Tuning an antibody against a bacterial GatB/YqeY domain

The target was a bacterial GatB/YqeY domain-containing protein, with this sequence: MREAGYDMKARLRTDLRAAMKERRTGEASLIRALVAAIDNAEAPPLQASRTDQHRFRDGSAEIERLHLDPARVRAVLLTEIEERERAAAEMSRLERPDRADALRAEIVIAKRYLE

The starting design was an antibody Fv, made of heavy and light variable domains: VH: EVQLVQSGAEVKKPGESLKISCKGSGYNFTYSFVGWVRQMPGKGLEWMGDIAVSTSKVYYSEKFKVQVTISADKSISTAYLQWSSLKASDTAMYYCARNNIPLQVHIAYWGQGTLVTVSS VL: DIVMTQTPLSLSVTPGQPASISCRSSQSLVDIDGKNWLHWYLQKPGQSPQLLIYEASNRFEGVPDRFSGSGSGTDFTLKISRVEAEDVGVYYCMQDLGSTSTFGQGTKVEIK

Computed backbone of the complex, before any changes:
Amino acid sequence: MREAGYDMKARLRTDLRAAMKERRTGEASLIRALVAAIDNAEAPPLQASRTDQHRFRDGSAEIERLHLDPARVRAVLLTEIEERERAAAEMSRLERPDRADALRAEIVIAKRYLE
Amino acid sequence: EVQLVQSGAEVKKPGESLKISCKGSGYNFTYSFVGWVRQMPGKGLEWMGDIAVSTSKVYYSEKFKVQVTISADKSISTAYLQWSSLKASDTAMYYCARNNIPLQVHIAYWGQGTLVTVSS
Amino acid sequence: DIVMTQTPLSLSVTPGQPASISCRSSQSLVDIDGKNWLHWYLQKPGQSPQLLIYEASNRFEGVPDRFSGSGSGTDFTLKISRVEAEDVGVYYCMQDLGSTSTFGQGTKVEIK
């Protein structure tokens, strides 16, 4: 694991813009979802935020949105891939091969960020 | 903190080659875009093209596509604009600019400009 | 390339008075997410340009709140609620929706 979590989001956002410039809309949609998943994992837990009573005196609330370490980013990406693998299997079982193939194409793209 | 520092002014003759540079610091150069903008004396801004540094893919304005070459060297965080044969009409100020990655704005931070004068 | 047309090309304003600059594009600048890929820049005399407004209406960091942007699709407006001496320069709209980007011709703002 050589790439820092901050660098992974920068890579994803750069790839997003390139996909948009080239009108690769499926890839762009997937990359948006991956960025959102990382952003959500960087957000404070809802329950922890509620019980904290907001005792912050300065910008300390911002600290909970700091970048994930590389291992946590990888875990987020793996979760997104696993969810899509389950969904593709479900679409195949429901005889929706077009939906299943679209999900499998997303999985191929997402796996590029695990290397 | 974040800076784009361009190479110095150039005085050239028609027919000569030229490569000007734009060095980025204070951010992840590899995962960025660097663009080039021309401003002829007394005229407005013209987007020439930009490069996705990580892939070396270049997106040119149709006007400039065959006139210049845009490139980058990740190992020294530097982007380039080059001509194989300058013309007097290439006399202009040339700016590099980089994107703001979170905001997805391609032209967000600007270099100081490189004045290129081509005279016979 | 998408053509960007600014009006007026020149504007002379009494200090403290409002100013308004229009930008029109030859095609819609709205992407699939509903974002407008239209940005505004100021080039003060003798300086590099600087970003003022991104995505039609968002002020970039450090930009005073007297600057505001509005519009969607093909018609956009930059407003300065009270023009100050430091606002003198040339204002450009720019689109970066597709694979290429284009600037408008510029609007020169002067104090009279």

Every structure and effect on binding described here was predicted by computer, and none was measured. Binder residues carry H: or L: for the heavy or light chain, and target residues have no prefix. Numbering is sequential along each chain.

The starting design sat against a largely helical stretch of the target. H:Tyr31 lay against Ala10 and Arg11, while H:Phe33 covered Thr14, Arg17, Ala18 and Lys21. H:Asp50 formed a salt bridge with Lys21, and H:Tyr59 reached Lys21 and Glu22. CDR-H3 and the light chain closed around Arg17, and L:Asp33 paired with Arg32. This design was the first running best.

1. Swapping H:Asn28 to Lys and L:Asp31 to Val made predicted binding far weaker. Both original residues had only grazed the target. The lysine in CDR-H1 formed a salt bridge with Asp7, and the valine in CDR-L1 leaned on Met20. However, the binder shifted, and CDR-H3 lost contacts with Arg13 and some packing against Arg17. Those losses may have outweighed the gains, though neither swap can be blamed alone.

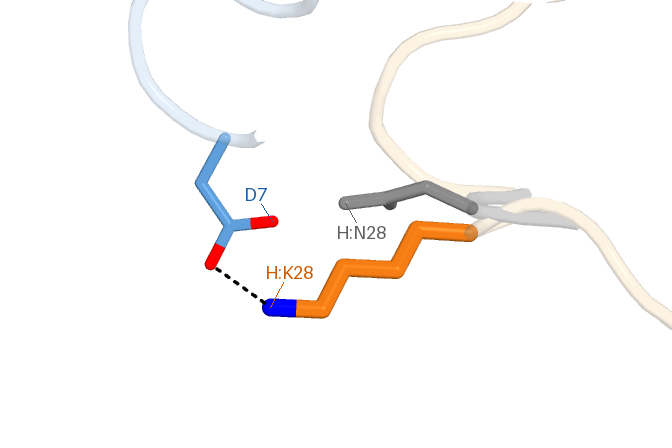
H:Asn28 to Lys beside Asp7, with the old side chain in gray, the new one in orange and the target in blue. Throughout, dashed lines are the polar contacts of just the one model drawn; only those that persist from model to model count as bonds in the text.

2. Changing H:Phe33 to Ile gave a poorer predicted binder. The aromatic ring in CDR-H1 had spanned Thr14, Arg17, Ala18 and Lys21, whereas isoleucine reached only Arg17. The binder moved, and H:Asp50 traded its salt bridge with Lys21 for one with Arg17. Being hydrophobic was apparently not enough without the breadth of the ring.

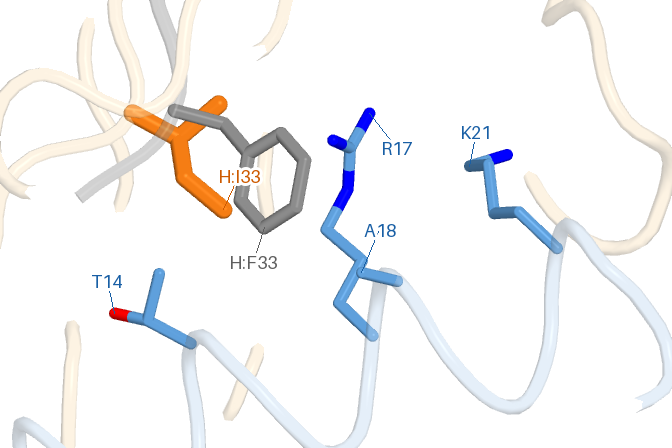
H:Phe33 to Ile, with target residues Thr14, Arg17, Ala18 and Lys21.

3. With H:Phe33 to Gln, computed binding went down sharply. The binder could not be placed reliably, so its new contacts are unknown. A flexible, polar amide is probably a poor substitute for a ring resting on alanine and the carbon stems of arginine and lysine.

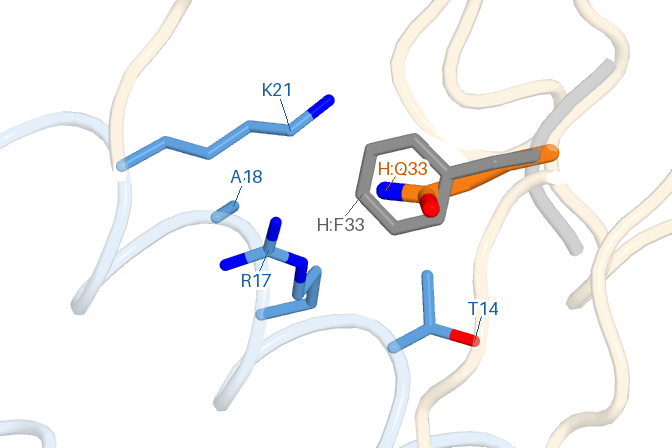
H:Phe33 to Gln, shown against Thr14, Arg17, Ala18 and Lys21.

4. Combining H:Ser32 to His with H:Tyr59 to Asn was expected to reduce affinity greatly. The serine had just brushed Thr14, while the tyrosine in CDR-H2 had rested on Lys21 and Glu22 and hydrogen-bonded to the latter. No dependable model of the complex emerged. Losing the tyrosine's reach is a plausible cause, but so is crowding by the histidine.

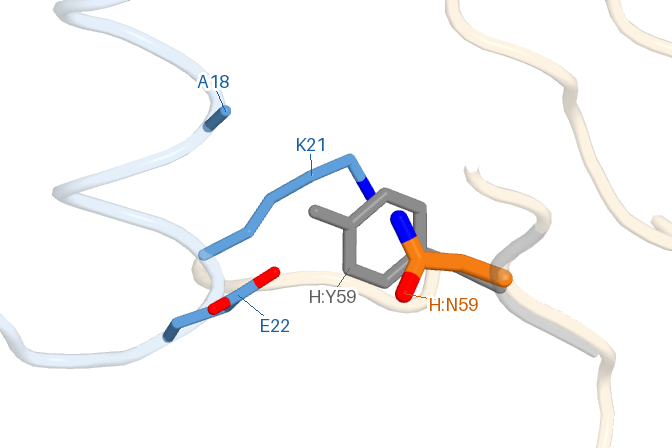
H:Tyr59 to Asn near Ala18, Lys21 and Glu22, with the variant laid onto the earlier design's pose.

5. The swap of H:Asp50 to Ser left predicted binding much weaker. This CDR-H2 aspartate had supplied a negative partner for Lys21, which a short, neutral serine cannot do. The charge may have helped seat the starting design, although the variant's placement was too uncertain to check.

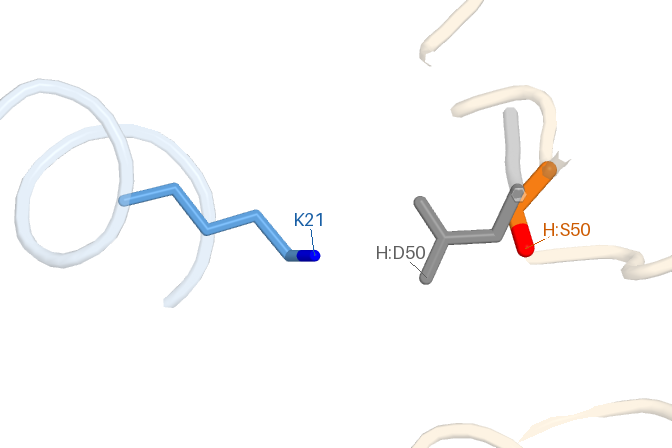
H:Asp50 to Ser next to the target's Lys21.

6. Changing H:Tyr59 to His produced a far poorer predicted binder. Histidine still touched Lys21 and Glu22, but the hydrogen bond to Glu22 disappeared and the binder shifted. This suggests that the position needed tyrosine's far-reaching hydroxyl as well as a ring.

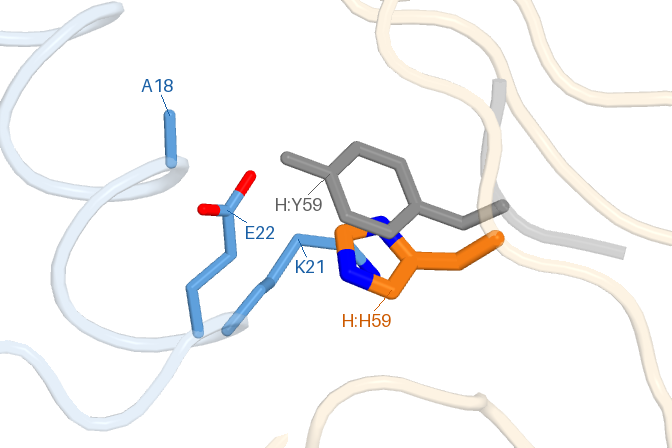
H:Tyr59 to His, with Ala18, Lys21 and Glu22 of the target.

7. Swapping H:Ala52 to Gln made predicted binding stronger. The small alanine in CDR-H2 had made no consistent contact, while glutamine reached out to hydrogen-bond with Asp15. Its amide is a natural donor to a carboxylate, and that gain seems to have outweighed a lost bond between the H:Tyr31 backbone and Thr14. This design became the running best, and the glutamine was carried forward.

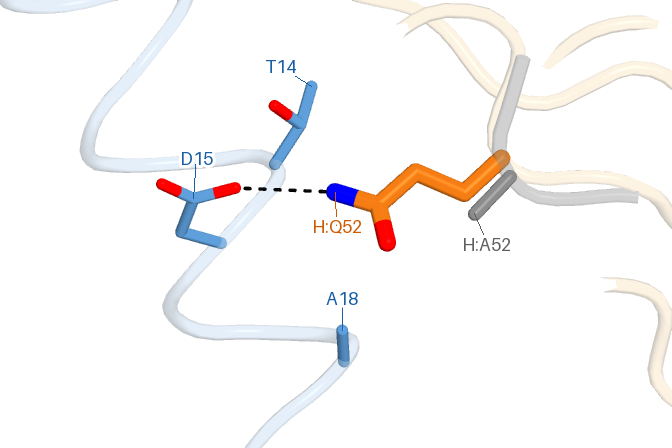
H:Ala52 to Gln near Thr14, Asp15 and Ala18.

8. Pairing L:Asp96 to Pro with L:Ser99 to Thr left computed binding about the same. In the running best, these CDR-L3 residues made backbone hydrogen bonds with Arg17 and Lys21 respectively, and those bonds survived. The aspartate's salt bridge to Arg17 did not. As the binder shifted, H:Pro102 settled against Leu16 and Arg17, while H:His106 lost its packing on Arg17 and Lys21. Gains and losses may have cancelled, and the running best was unchanged.

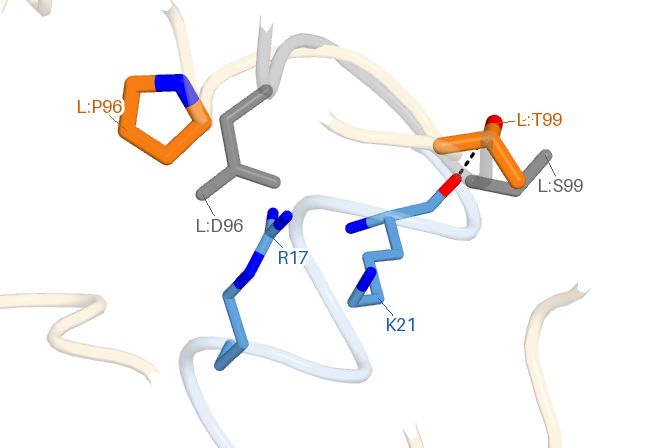
L:Asp96 to Pro and L:Ser99 to Thr, with Arg17 and Lys21.

9. With H:Tyr59 to Ser, computed binding went down. Serine kept none of the tyrosine's hold on Lys21 and Glu22. Nearby, H:Phe33 came away from Arg17 and Lys21, and H:Asp50 lost its salt bridge. A new pairing between H:Lys57 and Glu22 apparently could not compensate, again pointing to the value of a long aromatic side chain with a polar tip.

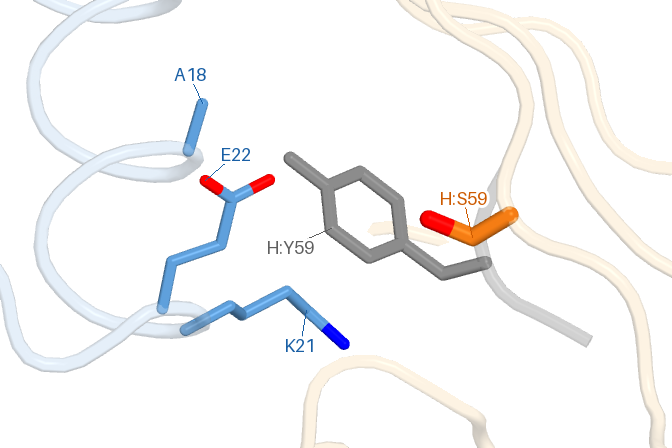
H:Tyr59 to Ser beside Ala18, Lys21 and Glu22.

10. The design with H:Asp50 to Trp and H:Lys57 to His was a poorer predicted binder. Tryptophan gave up the salt bridge and, despite its size, only skimmed Arg17 and Lys21. The histidine, like the lysine before it, hardly met Glu22. The binder moved, and both H:His106 and L:Trp37 lost packing against Arg17. The missing acid may have contributed, but the swaps were not separated.

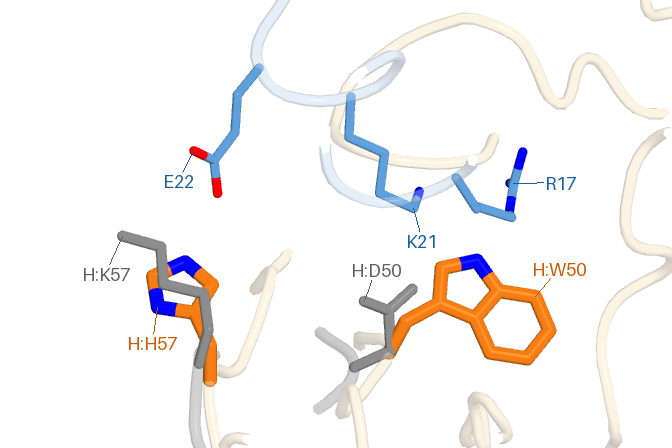
H:Asp50 to Trp and H:Lys57 to His, with Arg17, Lys21 and Glu22.

11. Together, H:Asn28 to Trp and H:Gln52 to Phe were expected to reduce affinity by a wide margin. In the running best, the asparagine hydrogen-bonded to Asp7 and the glutamine to Asp15. Tryptophan instead lay against Asp7 and Ala10, and phenylalanine against Thr14 and Ala18. Both swaps traded a polar bond for packing, which probably served these acidic parts of the target poorly.

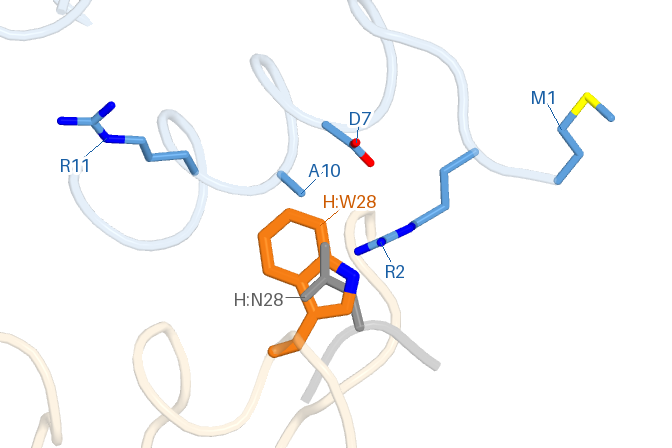
H:Asn28 to Trp, with Met1, Arg2, Asp7, Ala10 and Arg11.

12. Changing H:Tyr31 to Gly made predicted binding far weaker. Glycine formed a backbone hydrogen bond to Thr14 but had no side chain to cover Ala10 and Arg11. The binder shifted, and CDR-H3 lost packing on Arg13, Arg17 and Lys21. The missing ring, perhaps along with a floppier CDR-H1, seems to have loosened the wider interface.

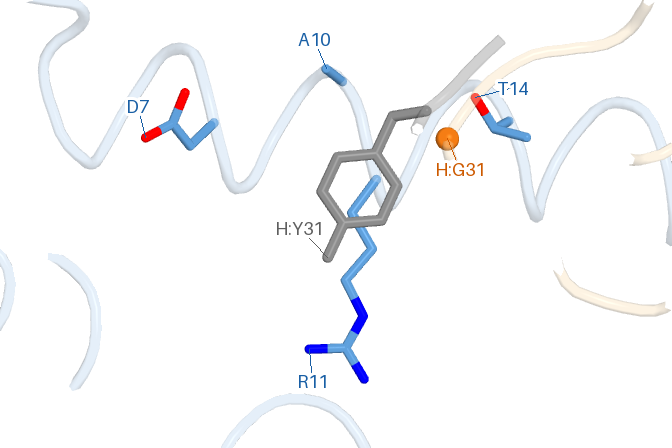
H:Tyr31 to Gly near Asp7, Ala10, Arg11 and Thr14.

13. Swapping L:Trp37 to Arg and L:Ser99 to Thr gave a better predicted binder. The framework tryptophan had touched Arg17 and Met20, while the arginine lay against Arg17 despite their like charges. Threonine packed against Lys21 in place of serine's backbone hydrogen bond. The binder resettled, bringing H:Leu103 onto Arg13 and Thr14 and H:Gln52 onto Thr14, while H:Phe33 left Ala18 and Lys21 and H:Asp50 lost its salt bridge. L:Asp31, paired with Arg17 in this design, may have softened the repulsion, but the contacts do not fully explain the gain. Both swaps were carried forward in the new running best.

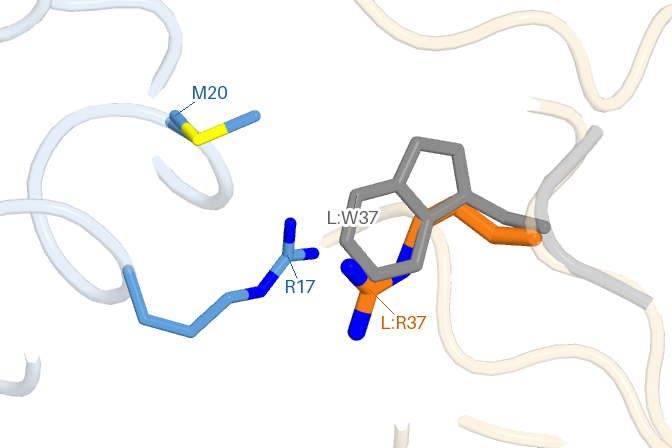
L:Trp37 to Arg beside the target's Arg17 and Met20.

14. With H:Tyr31 to Val and L:Asp31 to Gln, computed binding went down. Valine kept contact with Arg11 and added a backbone bond to Thr14, but no longer covered Ala10. Glutamine stayed against Met20 without the salt bridge to Arg17. Elsewhere, H:Ile101 gained contacts, while H:Leu103 left Arg13 and Thr14 and H:Asn28 released Asp7. The lost ring, the lost charge or both could account for the drop.

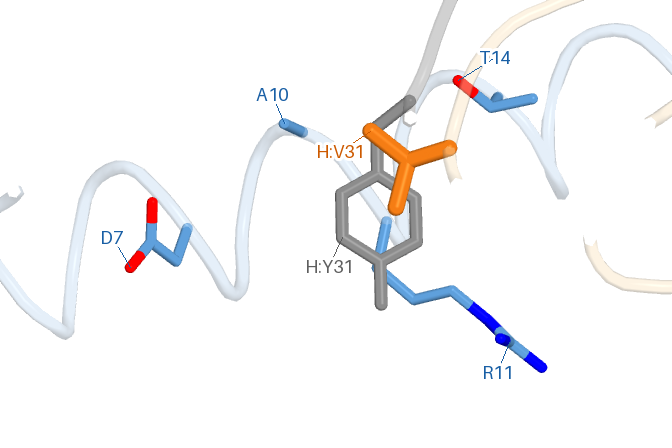
H:Tyr31 to Val, shown with Asp7, Ala10, Arg11 and Thr14.

15. Changing H:Tyr31 to Phe left predicted binding essentially unchanged. Phenylalanine covered Ala10 and Arg11 as tyrosine had, suggesting that the ring mattered here and the hydroxyl added little. The running best kept its tyrosine.

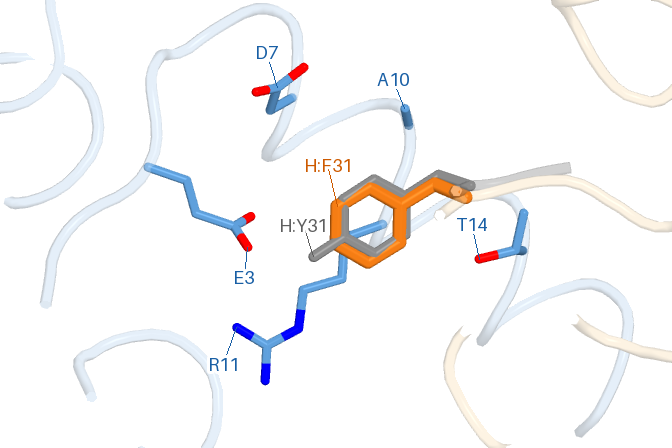
H:Tyr31 to Phe, with Glu3, Asp7, Ala10, Arg11 and Thr14.

The best overall was design 13, which carried H:Ala52 to Gln, L:Trp37 to Arg and L:Ser99 to Thr. It was a far better predicted binder than the start, with a confidently modelled interface. Its sequence was: VH: EVQLVQSGAEVKKPGESLKISCKGSGYNFTYSFVGWVRQMPGKGLEWMGDIQVSTSKVYYSEKFKVQVTISADKSISTAYLQWSSLKASDTAMYYCARNNIPLQVHIAYWGQGTLVTVSS VL: DIVMTQTPLSLSVTPGQPASISCRSSQSLVDIDGKNRLHWYLQKPGQSPQLLIYEASNRFEGVPDRFSGSGSGTDFTLKISRVEAEDVGVYYCMQDLGTTSTFGQGTKVEIK

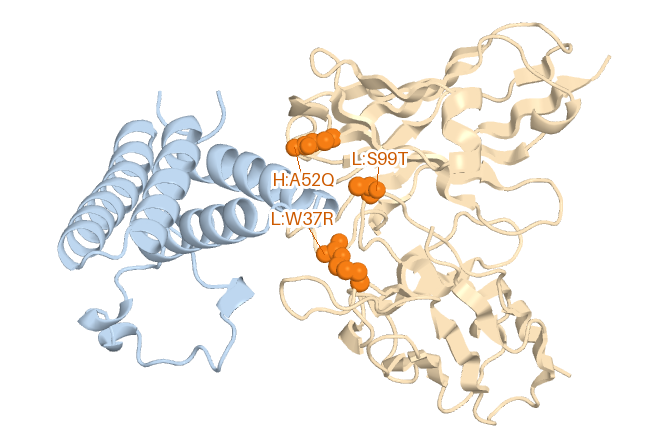
The whole final complex, with the target in pale blue, the binder in pale orange and side chains that differ from the start as orange spheres.

So what does this target want? The predictions favored aromatic side chains along its helical face: tyrosine or phenylalanine at H:31 over Ala10 and Arg11, phenylalanine at H:33 over Thr14 and Arg17, and tyrosine at H:59 over Lys21 and Glu22. They also favored hydrogen-bond donors for the target's acids, with H:Asn28 meeting Asp7, H:Gln52 meeting Asp15 and H:Tyr59 meeting Glu22.

Arg17 was the hub of the final interface. It was held by a negative charge at L:Asp31, packing from H:Leu103 and H:His106, and backbone bonds from CDR-L3, while CDR-L1 covered nearby Met20. Arginine at L:37 and threonine at L:99 were favored as a pair. Aspartate remained the safest choice at H:50, even though its salt bridge to Lys21 was absent at the end.

The predictions argued against shrinking the aromatic residues or replacing the amides at H:28 and H:52 together with bulky rings. They also cautioned against judging a swap by its new contact alone, since several designs gained locally while losing their modelled grip elsewhere.